# Designing a minibinder against Vibrio RelE

The target is the addiction module toxin RelE from Vibrio.

Target sequence: MTRKVFLSNFTDWTTPSNSQLVQDLKQYFQQKELPTSIGRDAPLNRPKDALFAGLMHIHIGDFNEVTYQYYRTSDDWIIYASGLYTDSVLLIDVLSPNAHSRAEQMDLMNQYIKLADEFRNKL

Starting binder: LSRRARRIFRRYLAAVARAVAQGRPPPPLIVEVLDDDEDGDKAPAGDGEPGGFFSVPFNLDDPDQVAEFRRLMREQHRILRRARR

This is the structural model for those sequences.
Amino acid sequence: MTRKVFLSNFTDWTTPSNSQLVQDLKQYFQQKELPTSIGRDAPLNRPKDALFAGLMHIHIGDFNEVTYQYYRTSDDWIIYASGLYTDSVLLIDVLSPNAHSRAEQMDLMNQYIKLADEFRNKL
Amino acid sequence: LSRRARRIFRRYLAAVARAVAQGRPPPPLIVEVLDDDEDGDKAPAGDGEPGGFFSVPFNLDDPDQVAEFRRLMREQHRILRRARR
């Protein structure tokens, strides 16, 4: 089963580092592999509308020494949305550095929520 | 980029220009990431709608497509900068 991957324009995904992240995330979502750069994958639930929009975050870093995904935590995140009825994912943004602090910015989170809602409605 | 992808992007740029002229935020753009063996001309793509988004298919691993996409994104930034005079 191949999940379809979409990218937002909140960031330039074509830079060498972001392009490598996209490749790692394709391996993670499409090949069910866990590259060493990919860490904890969890929902966003602040504000509550983020959870309802299907917003997720993945911790990114250099996790060569951390085998178990749950323990791979960082302050650098990929924000993404999962499709409602499909295997689709939308990669929305890279929050780096200071992801925990930046995720408190409600104006930013509301922009992500709006895009995620529109994505889910169109798939 | 395929011909369909270029058409979608040109419509997106026009929608950006209209939104800026009206003092509104531009519509969202997303990318459908194609694998090496996918045909971008077969991907469904509609015209942009108010409150909707444009979806441009391209292969992120193809340097020619990346270069063209970057050129088009620079054109979008020029439109936004001119409107901020």

Every structure and binding effect described here is a computational prediction, not a measurement.

## The binder's first strand

Binder Ile30 packs against target Phe6 and Leu90, while binder Val31 rests on target Leu7 and hydrogen-bonds to its backbone. If p.Ile30Val and p.Val31Ile are the only changes, does predicted binding stay the same?

No, it increases, and this variant becomes the parent sequence, the base for further substitutions. Val30 keeps Leu90, Ile31 keeps both links to Leu7, and binder Val33 gains a backbone hydrogen bond to target Lys4. Redistributing bulk may seat the strand better.

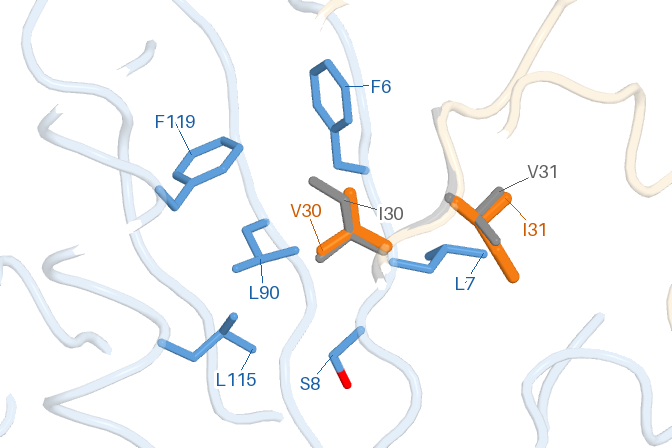
p.Ile30Val and p.Val31Ile beside target Phe6, Leu7 and Leu90, with old side chains gray, new ones orange and target residues blue. Here and below, any dashes link polar atoms that lie close in one sampled model; the discussion ignores those that don't recur across predictions.

Binder Val30 sits on target Leu90, and binder Arg70 hydrogen-bonds to target Thr14. Binder Leu29 grazes target Ser8 and Asn9, and binder Ser55 grazes target Phe6. Is my colleague right that p.Leu29Phe, p.Val30Gln, p.Ser55Ala and p.Arg70Lys together weaken predicted binding?

Yes, greatly, and no reliable complex emerges. A polar glutamine may suit Leu90 poorly, but any of the substitutions could contribute.

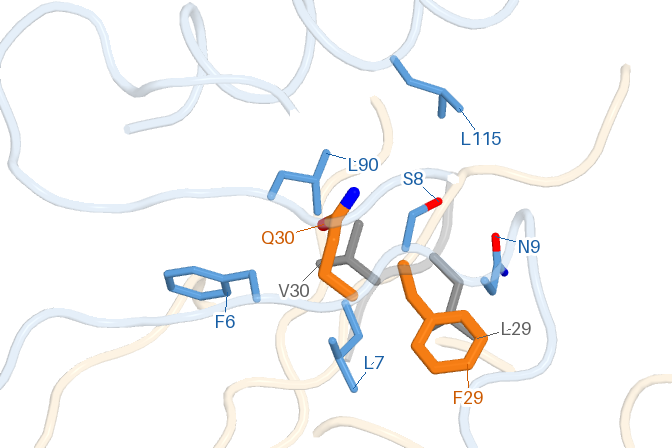
p.Val30Gln and p.Leu29Phe near target Phe6, Asn9 and Leu90.

Binder Glu32 packs on target Lys4 and Phe6 and forms a salt bridge with the lysine; binder Asp62 has no stable partner. Does predicted binding survive p.Glu32His and p.Asp62Asn intact?

No, it weakens. His32 keeps only Phe6, and binder Val33 and Glu38 also let go of Lys4. These losses may matter, though the effect of Asn62 cannot be separated out.

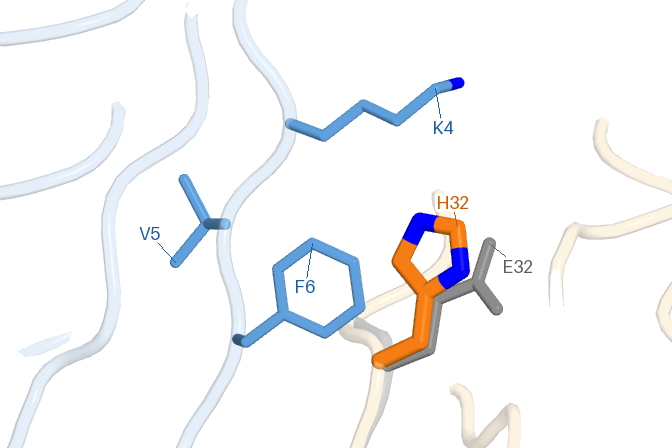
p.Glu32His beside target Lys4, Val5 and Phe6.

## The loops and their neighboring strands

Binder Phe53, in a loop, lies against target Phe119 and Lys122; binder Phe58, in the second strand, has no lasting contact. Is the variant with p.Phe53Leu and p.Phe58Leu predicted to be a poorer binder?

No, a better one, and it becomes the parent sequence. Leu53 packs on target Glu118 and Leu123, while Leu58 stays uninvolved. A smaller hydrophobic side chain may fit the end of this target helix more easily.

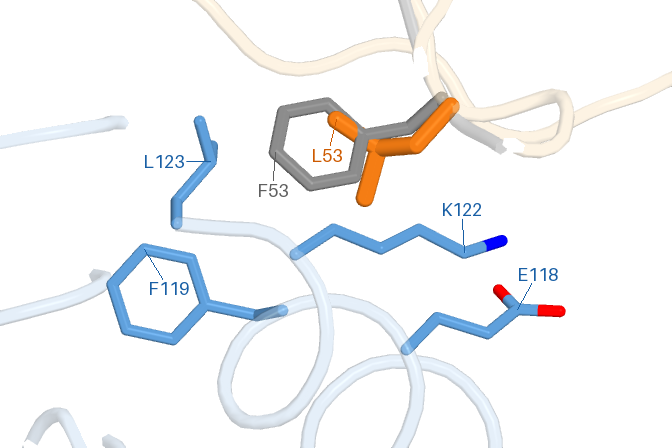
p.Phe53Leu among target Glu118, Phe119, Lys122 and Leu123.

In the loop after the first strand, binder Leu34 brushes target Lys26, and binder Glu38 forms a salt bridge with target Lys4. Is predicted binding better or worse after p.Leu34Phe and p.Glu38Gly?

Worse. Neither new residue holds the target, and binder Glu32 stops packing on Lys4. Glycine removes a charge and probably loosens the loop.

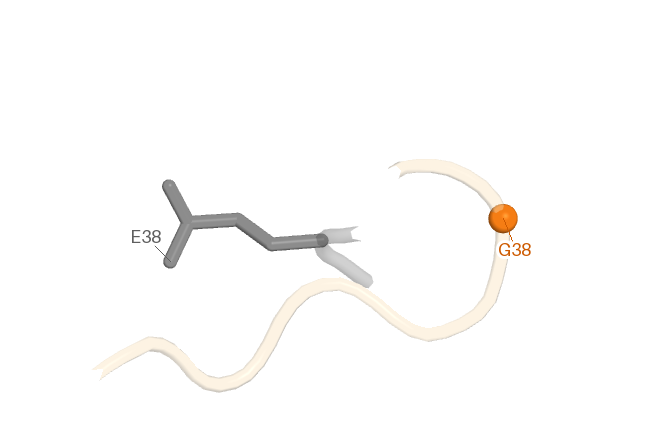
p.Glu38Gly, with the old binder overlaid on the new pose and no target residue close enough to draw.

Binder Leu29 now packs on target Asn9, and binder Glu32 still holds target Lys4 and Phe6. With p.Leu29Lys and p.Glu32Arg as the only differences, is modelled binding unchanged?

No, it falls sharply. The binder shifts: Lys29 still meets Asn9, but Arg32 only skims Phe6, and both salt bridges to Lys4 disappear. Repulsion between arginine and Lys4 is a plausible cause.

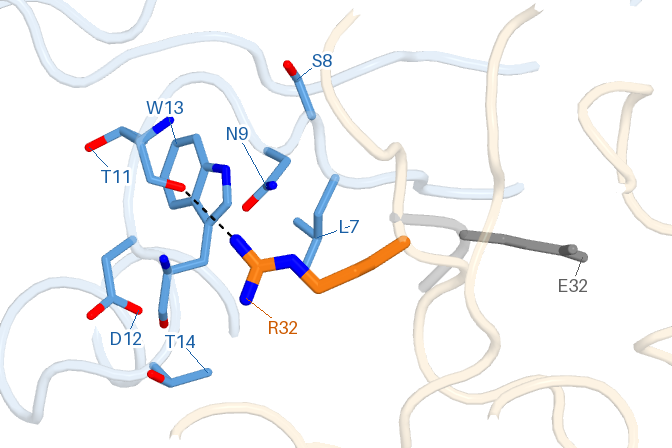
p.Glu32Arg, with the old binder overlaid on the new pose, near target Leu7, Asn9 and Trp13.

Binder Val33 pairs with the backbone of target Val5 and packs against Val5, Leu7 and Lys26. Binder Val30 contacts target Leu90, and binder Pro50 grazes target Lys122. A colleague expects poorer binding from p.Val30Met, p.Val33Lys and p.Pro50Gln; do the predictions agree?

Yes, binding is predicted to be far poorer, with no trustworthy pose. Lys33 would put a positive charge among hydrophobic side chains and beside Lys26, making it a likely contributor.

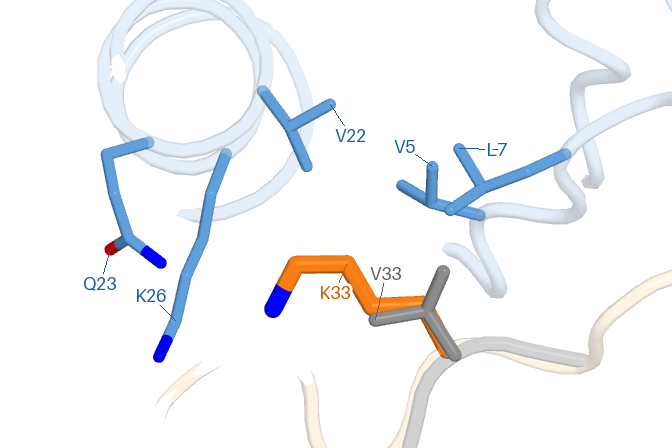
p.Val33Lys near target Val5, Leu7 and Lys26.

## Along the target's Lys4 to Leu7 strand

Binder Glu32 holds target Lys4 and Phe6, binder Phe54 has no steady partner, and binder Gln76, in the second helix, brushes target Asn9. Does predicted binding withstand p.Glu32His, p.Phe54Tyr and p.Gln76Arg?

Yes, and it improves, giving a new parent sequence. His32 packs on Phe6, Tyr54 stays free, Arg76 still brushes Asn9, and binder Asp35 gains a hydrogen bond to target Gln30. Histidine appeared earlier in a weaker variant, so the accompanying changes seem to matter, and the Glu32 salt bridge looks dispensable.

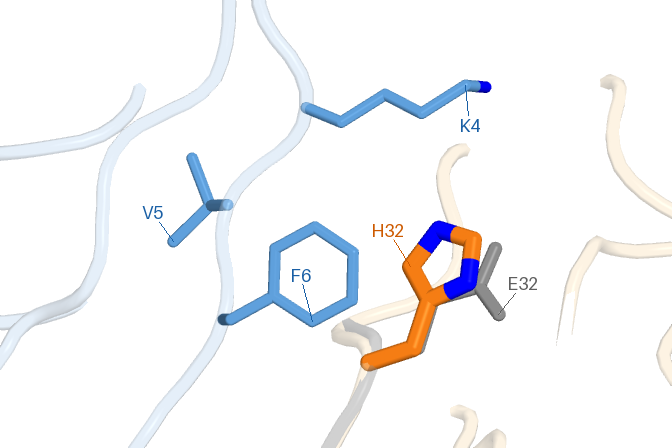
p.Glu32His next to target Lys4, Val5 and Phe6.

Binder His32 leans on target Phe6, and binder Arg76 lightly touches target Asn9. Do p.His32Asn and p.Arg76Leu make a poorer binder in the model?

Yes, a poorer one. Asn32 keeps Phe6 and even hydrogen-bonds to target Lys4, while Leu76 leaves Asn9. The contacts do not clearly explain the decline.

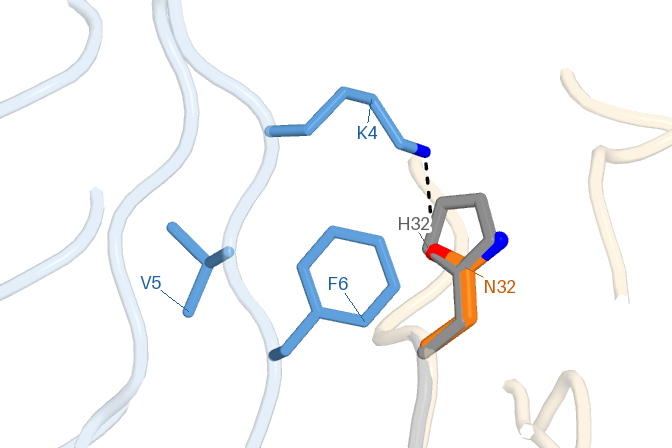
p.His32Asn beside target Lys4, Val5 and Phe6.

Binder Ile31 packs on target Leu7 and bonds to its backbone; binder Leu60, in a loop, covers target Val22. Would p.Ile31Val and p.Leu60Glu raise or lower predicted binding?

They lower it greatly. Val31 keeps only the backbone bond. Glu60 hydrogen-bonds to target Gln23 and forms a salt bridge with target Lys26, which binder Asp35 releases. These polar links apparently cannot replace the lost hydrophobic packing.

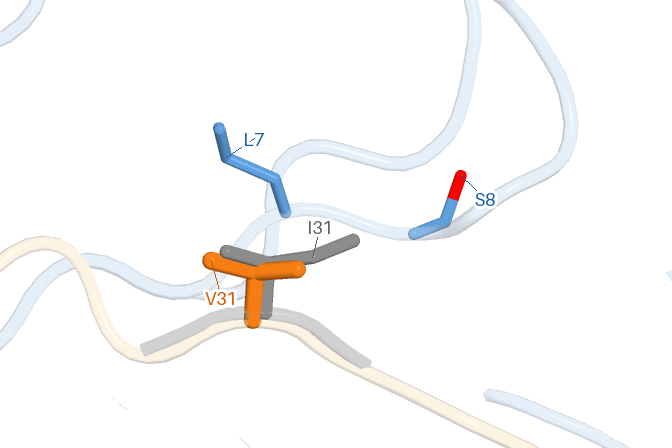
p.Ile31Val beside target Leu7 and Ser8.

## The long loop and the strand leading into it

Binder loop residues Asp36 and Ala43 have no steady contact with the target. If only p.Asp36Pro and p.Ala43Val are introduced, does predicted binding remain the same?

No, it increases, and both substitutions enter the parent sequence. Neither new residue engages the target, although binder Pro28 moves from target Glu118 to Leu115. Proline may stiffen the loop, but the contacts offer no clear explanation.

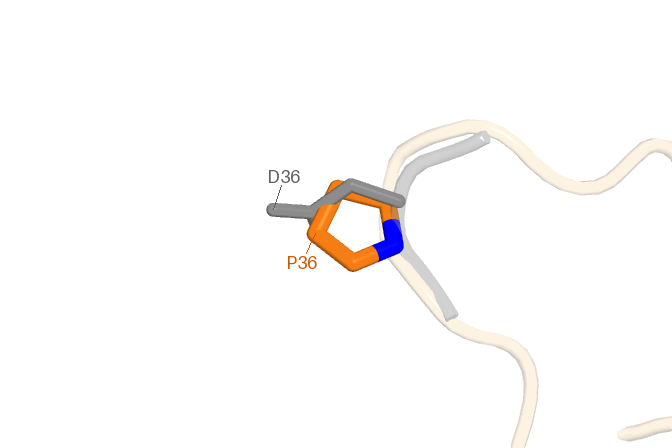
p.Asp36Pro, with no target residue close enough to draw.

Binder Val30 rests on target Leu90, and binder His32 on target Phe6. Is it true, as my colleague thinks, that p.Val30Ala with p.His32Tyr binds more poorly in the model?

Yes, it does. Tyr32 reaches target Lys4 as well as Phe6, but Ala30 seems too short for Leu90. Binder Asp35 also loses target Gln30, and binder Glu38 loses Lys4.

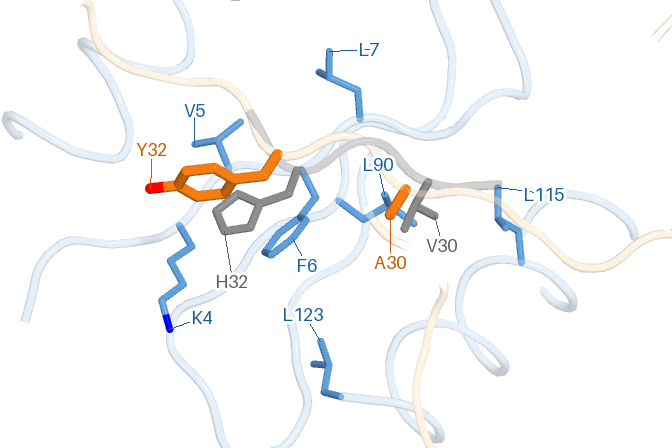
p.Val30Ala and p.His32Tyr near target Lys4, Phe6 and Leu90.

## The second helix and the loops

Binder Glu38 forms a salt bridge with target Lys4, and binder Val66, in the second helix, packs on target Thr14. Does predicted binding come through p.Glu38Lys and p.Val66Leu intact?

No, it weakens. Lys38 finds no partner, Leu66 only grazes Thr14, and binder Leu60 leaves target Val22. Like charges near Lys4 or a poorer fit at Thr14 could be responsible.

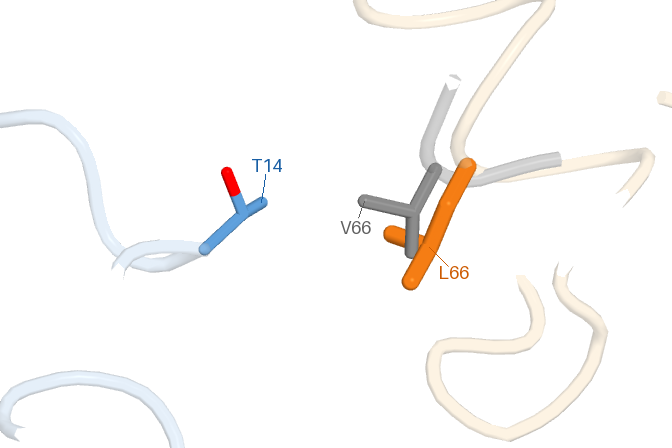
p.Val66Leu beside target Thr14.

Binder Asp35 forms a salt bridge with target Lys26 and a hydrogen bond with target Gln30. Binder Leu60 covers target Val22, while binder Gly46 and His77 have no stable partners. Is the p.Asp35Ser, p.Gly46Pro, p.Leu60Ile and p.His77Arg variant a poorer predicted binder?

No, it is better and becomes the parent sequence. Ser35 keeps Gln30, Pro46 packs on target Leu123, Ile60 lightly touches Val22 and its neighbors, and Arg77 stays free. The salt bridges from positions 35 and 38 both vanish, so proline's packing and rigidity may compensate.

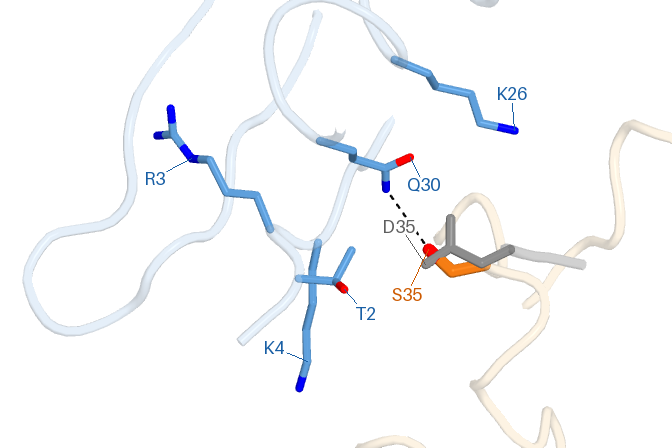
p.Asp35Ser near target Lys4, Lys26 and Gln30.

Binder Val30, His32 and Ser35 contact target Leu90, Phe6 and Gln30 respectively, and binder Ile60 skims the area around target Val22. Is modelled binding better or worse after p.Val30Leu, p.His32Leu, p.Ser35Asp and p.Ile60Leu?

Worse, despite added contacts. Leu30 gains Phe6, Leu32 gains target Lys4, Asp35 trades Gln30 for target Lys26, and Leu60 packs on Val22. Leucine favors strands less than valine does, which might contribute.

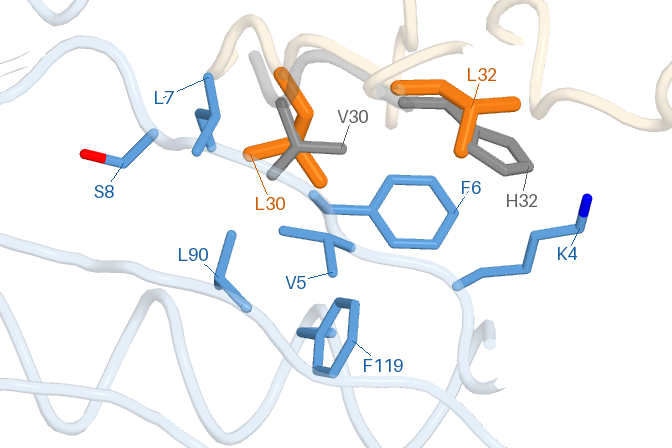
p.Val30Leu and p.His32Leu near target Lys4, Phe6 and Leu90.

Binder Ser55, in the second strand, grazes target Phe6 and Leu123; binder Met73, in the second helix, grazes target Asn9. If p.Ser55Gly and p.Met73Ala are the sole differences, does predicted binding hold steady?

No, it drops steeply. Neither new residue maintains a contact. Such light touches hardly explain the loss, so the smaller residues may undermine the binder's own fold.

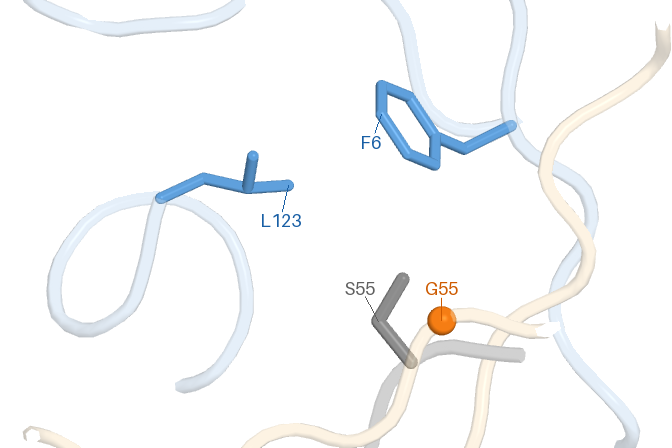
p.Ser55Gly near target Phe6 and Leu123.

Binder Glu38 now just brushes target Lys4, and binder Asp61, in a loop, hydrogen-bonds to target Gln23. My colleague suspects that p.Glu38Leu and p.Asp61Leu reduce predicted binding; is that so?

Yes, by a wide margin. Leu38 packs on target Thr2 and Gln30, and Leu61 on Gln23 without the hydrogen bond. Hydrophobic side chains probably suit these polar partners poorly.

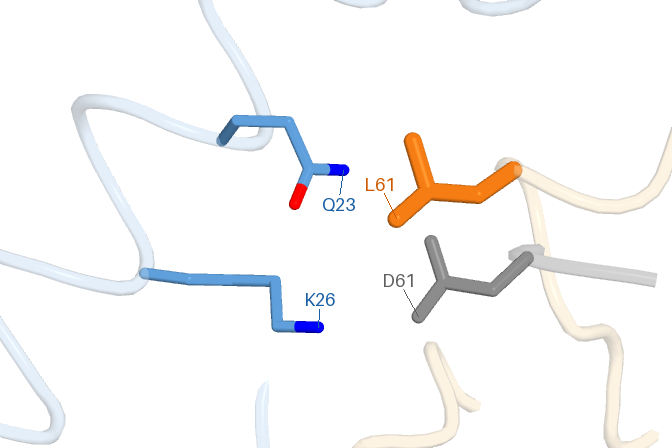
p.Asp61Leu beside target Gln23 and Lys26.

In the binder's loops, Pro28 packs on target Glu118, Ser35 hydrogen-bonds to target Gln30, Glu38 brushes target Lys4, and Gly52 has no steady partner. Does predicted binding survive p.Pro28His, p.Ser35Leu, p.Glu38Trp and p.Gly52Gln?

No, it weakens greatly. His28 meets target Leu115 and Glu118, Gln52 meets Glu118, Leu35 swaps Gln30 for target Thr2, and Trp38 finds no partner. The lost hydrogen bond or altered loop shapes may outweigh the new packing.

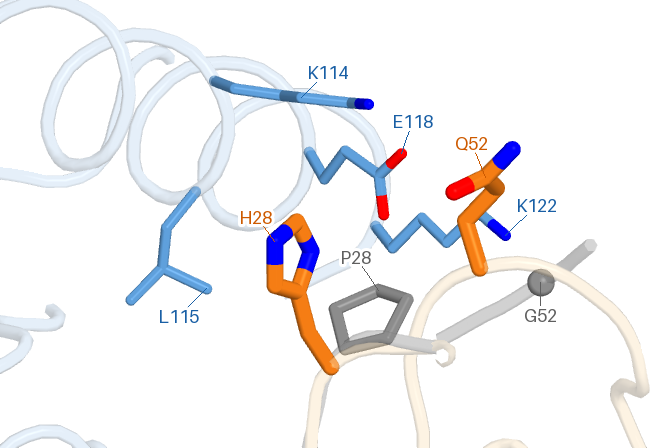
p.Pro28His and p.Gly52Gln near target Leu115, Glu118 and Lys122.

## The whole interface

The best design is the variant that introduced p.Asp35Ser, p.Gly46Pro, p.Leu60Ile and p.His77Arg. It has a confidently modelled interface and is predicted to bind far better than the starting binder.

Its sequence: LSRRARRIFRRYLAAVARAVAQGRPPPPLVIHVLSPDEDGDKVPAPDGEPGGLYSVPLNIDDPDQVAEFRRLMRERRRILRRARR

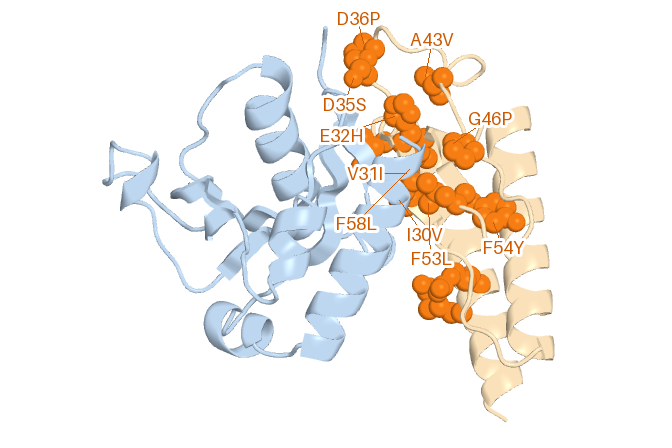
The final complex, with the target pale blue, the binder pale orange and side chains that differ from the start as orange spheres.

The predictions favor a binder strand that pairs with the backbone of target Val5 and Leu7 and carries compact, branched hydrophobic side chains: Val30 on Leu90, Ile31 on Leu7, and Val33 on Val5, Leu7 and Lys26. Between them, binder His32 rests on target Phe6.

At the target's C-terminal end, they favor nonpolar packing from binder Pro28 on Glu118, Pro46 on Leu123, and Leu53 on Lys122 and Leu123. Binder Ser35 and Asp61 supply hydrogen bonds to target Gln30 and Gln23. Binder Val66 and Arg70 hold target Thr14, with Arg70 also forming a salt bridge to target Asp12.

Because substitutions came in groups, individual preferences remain inferences. The predictions argue against lysine or arginine facing target Lys4 or Lys26, a charge at binder position 60, bulky hydrophobic residues at 35, 38 or 61, and trimming 55 and 73 together. They favor a well-fitted strand and well-shaped loops over simply adding contacts or salt bridges.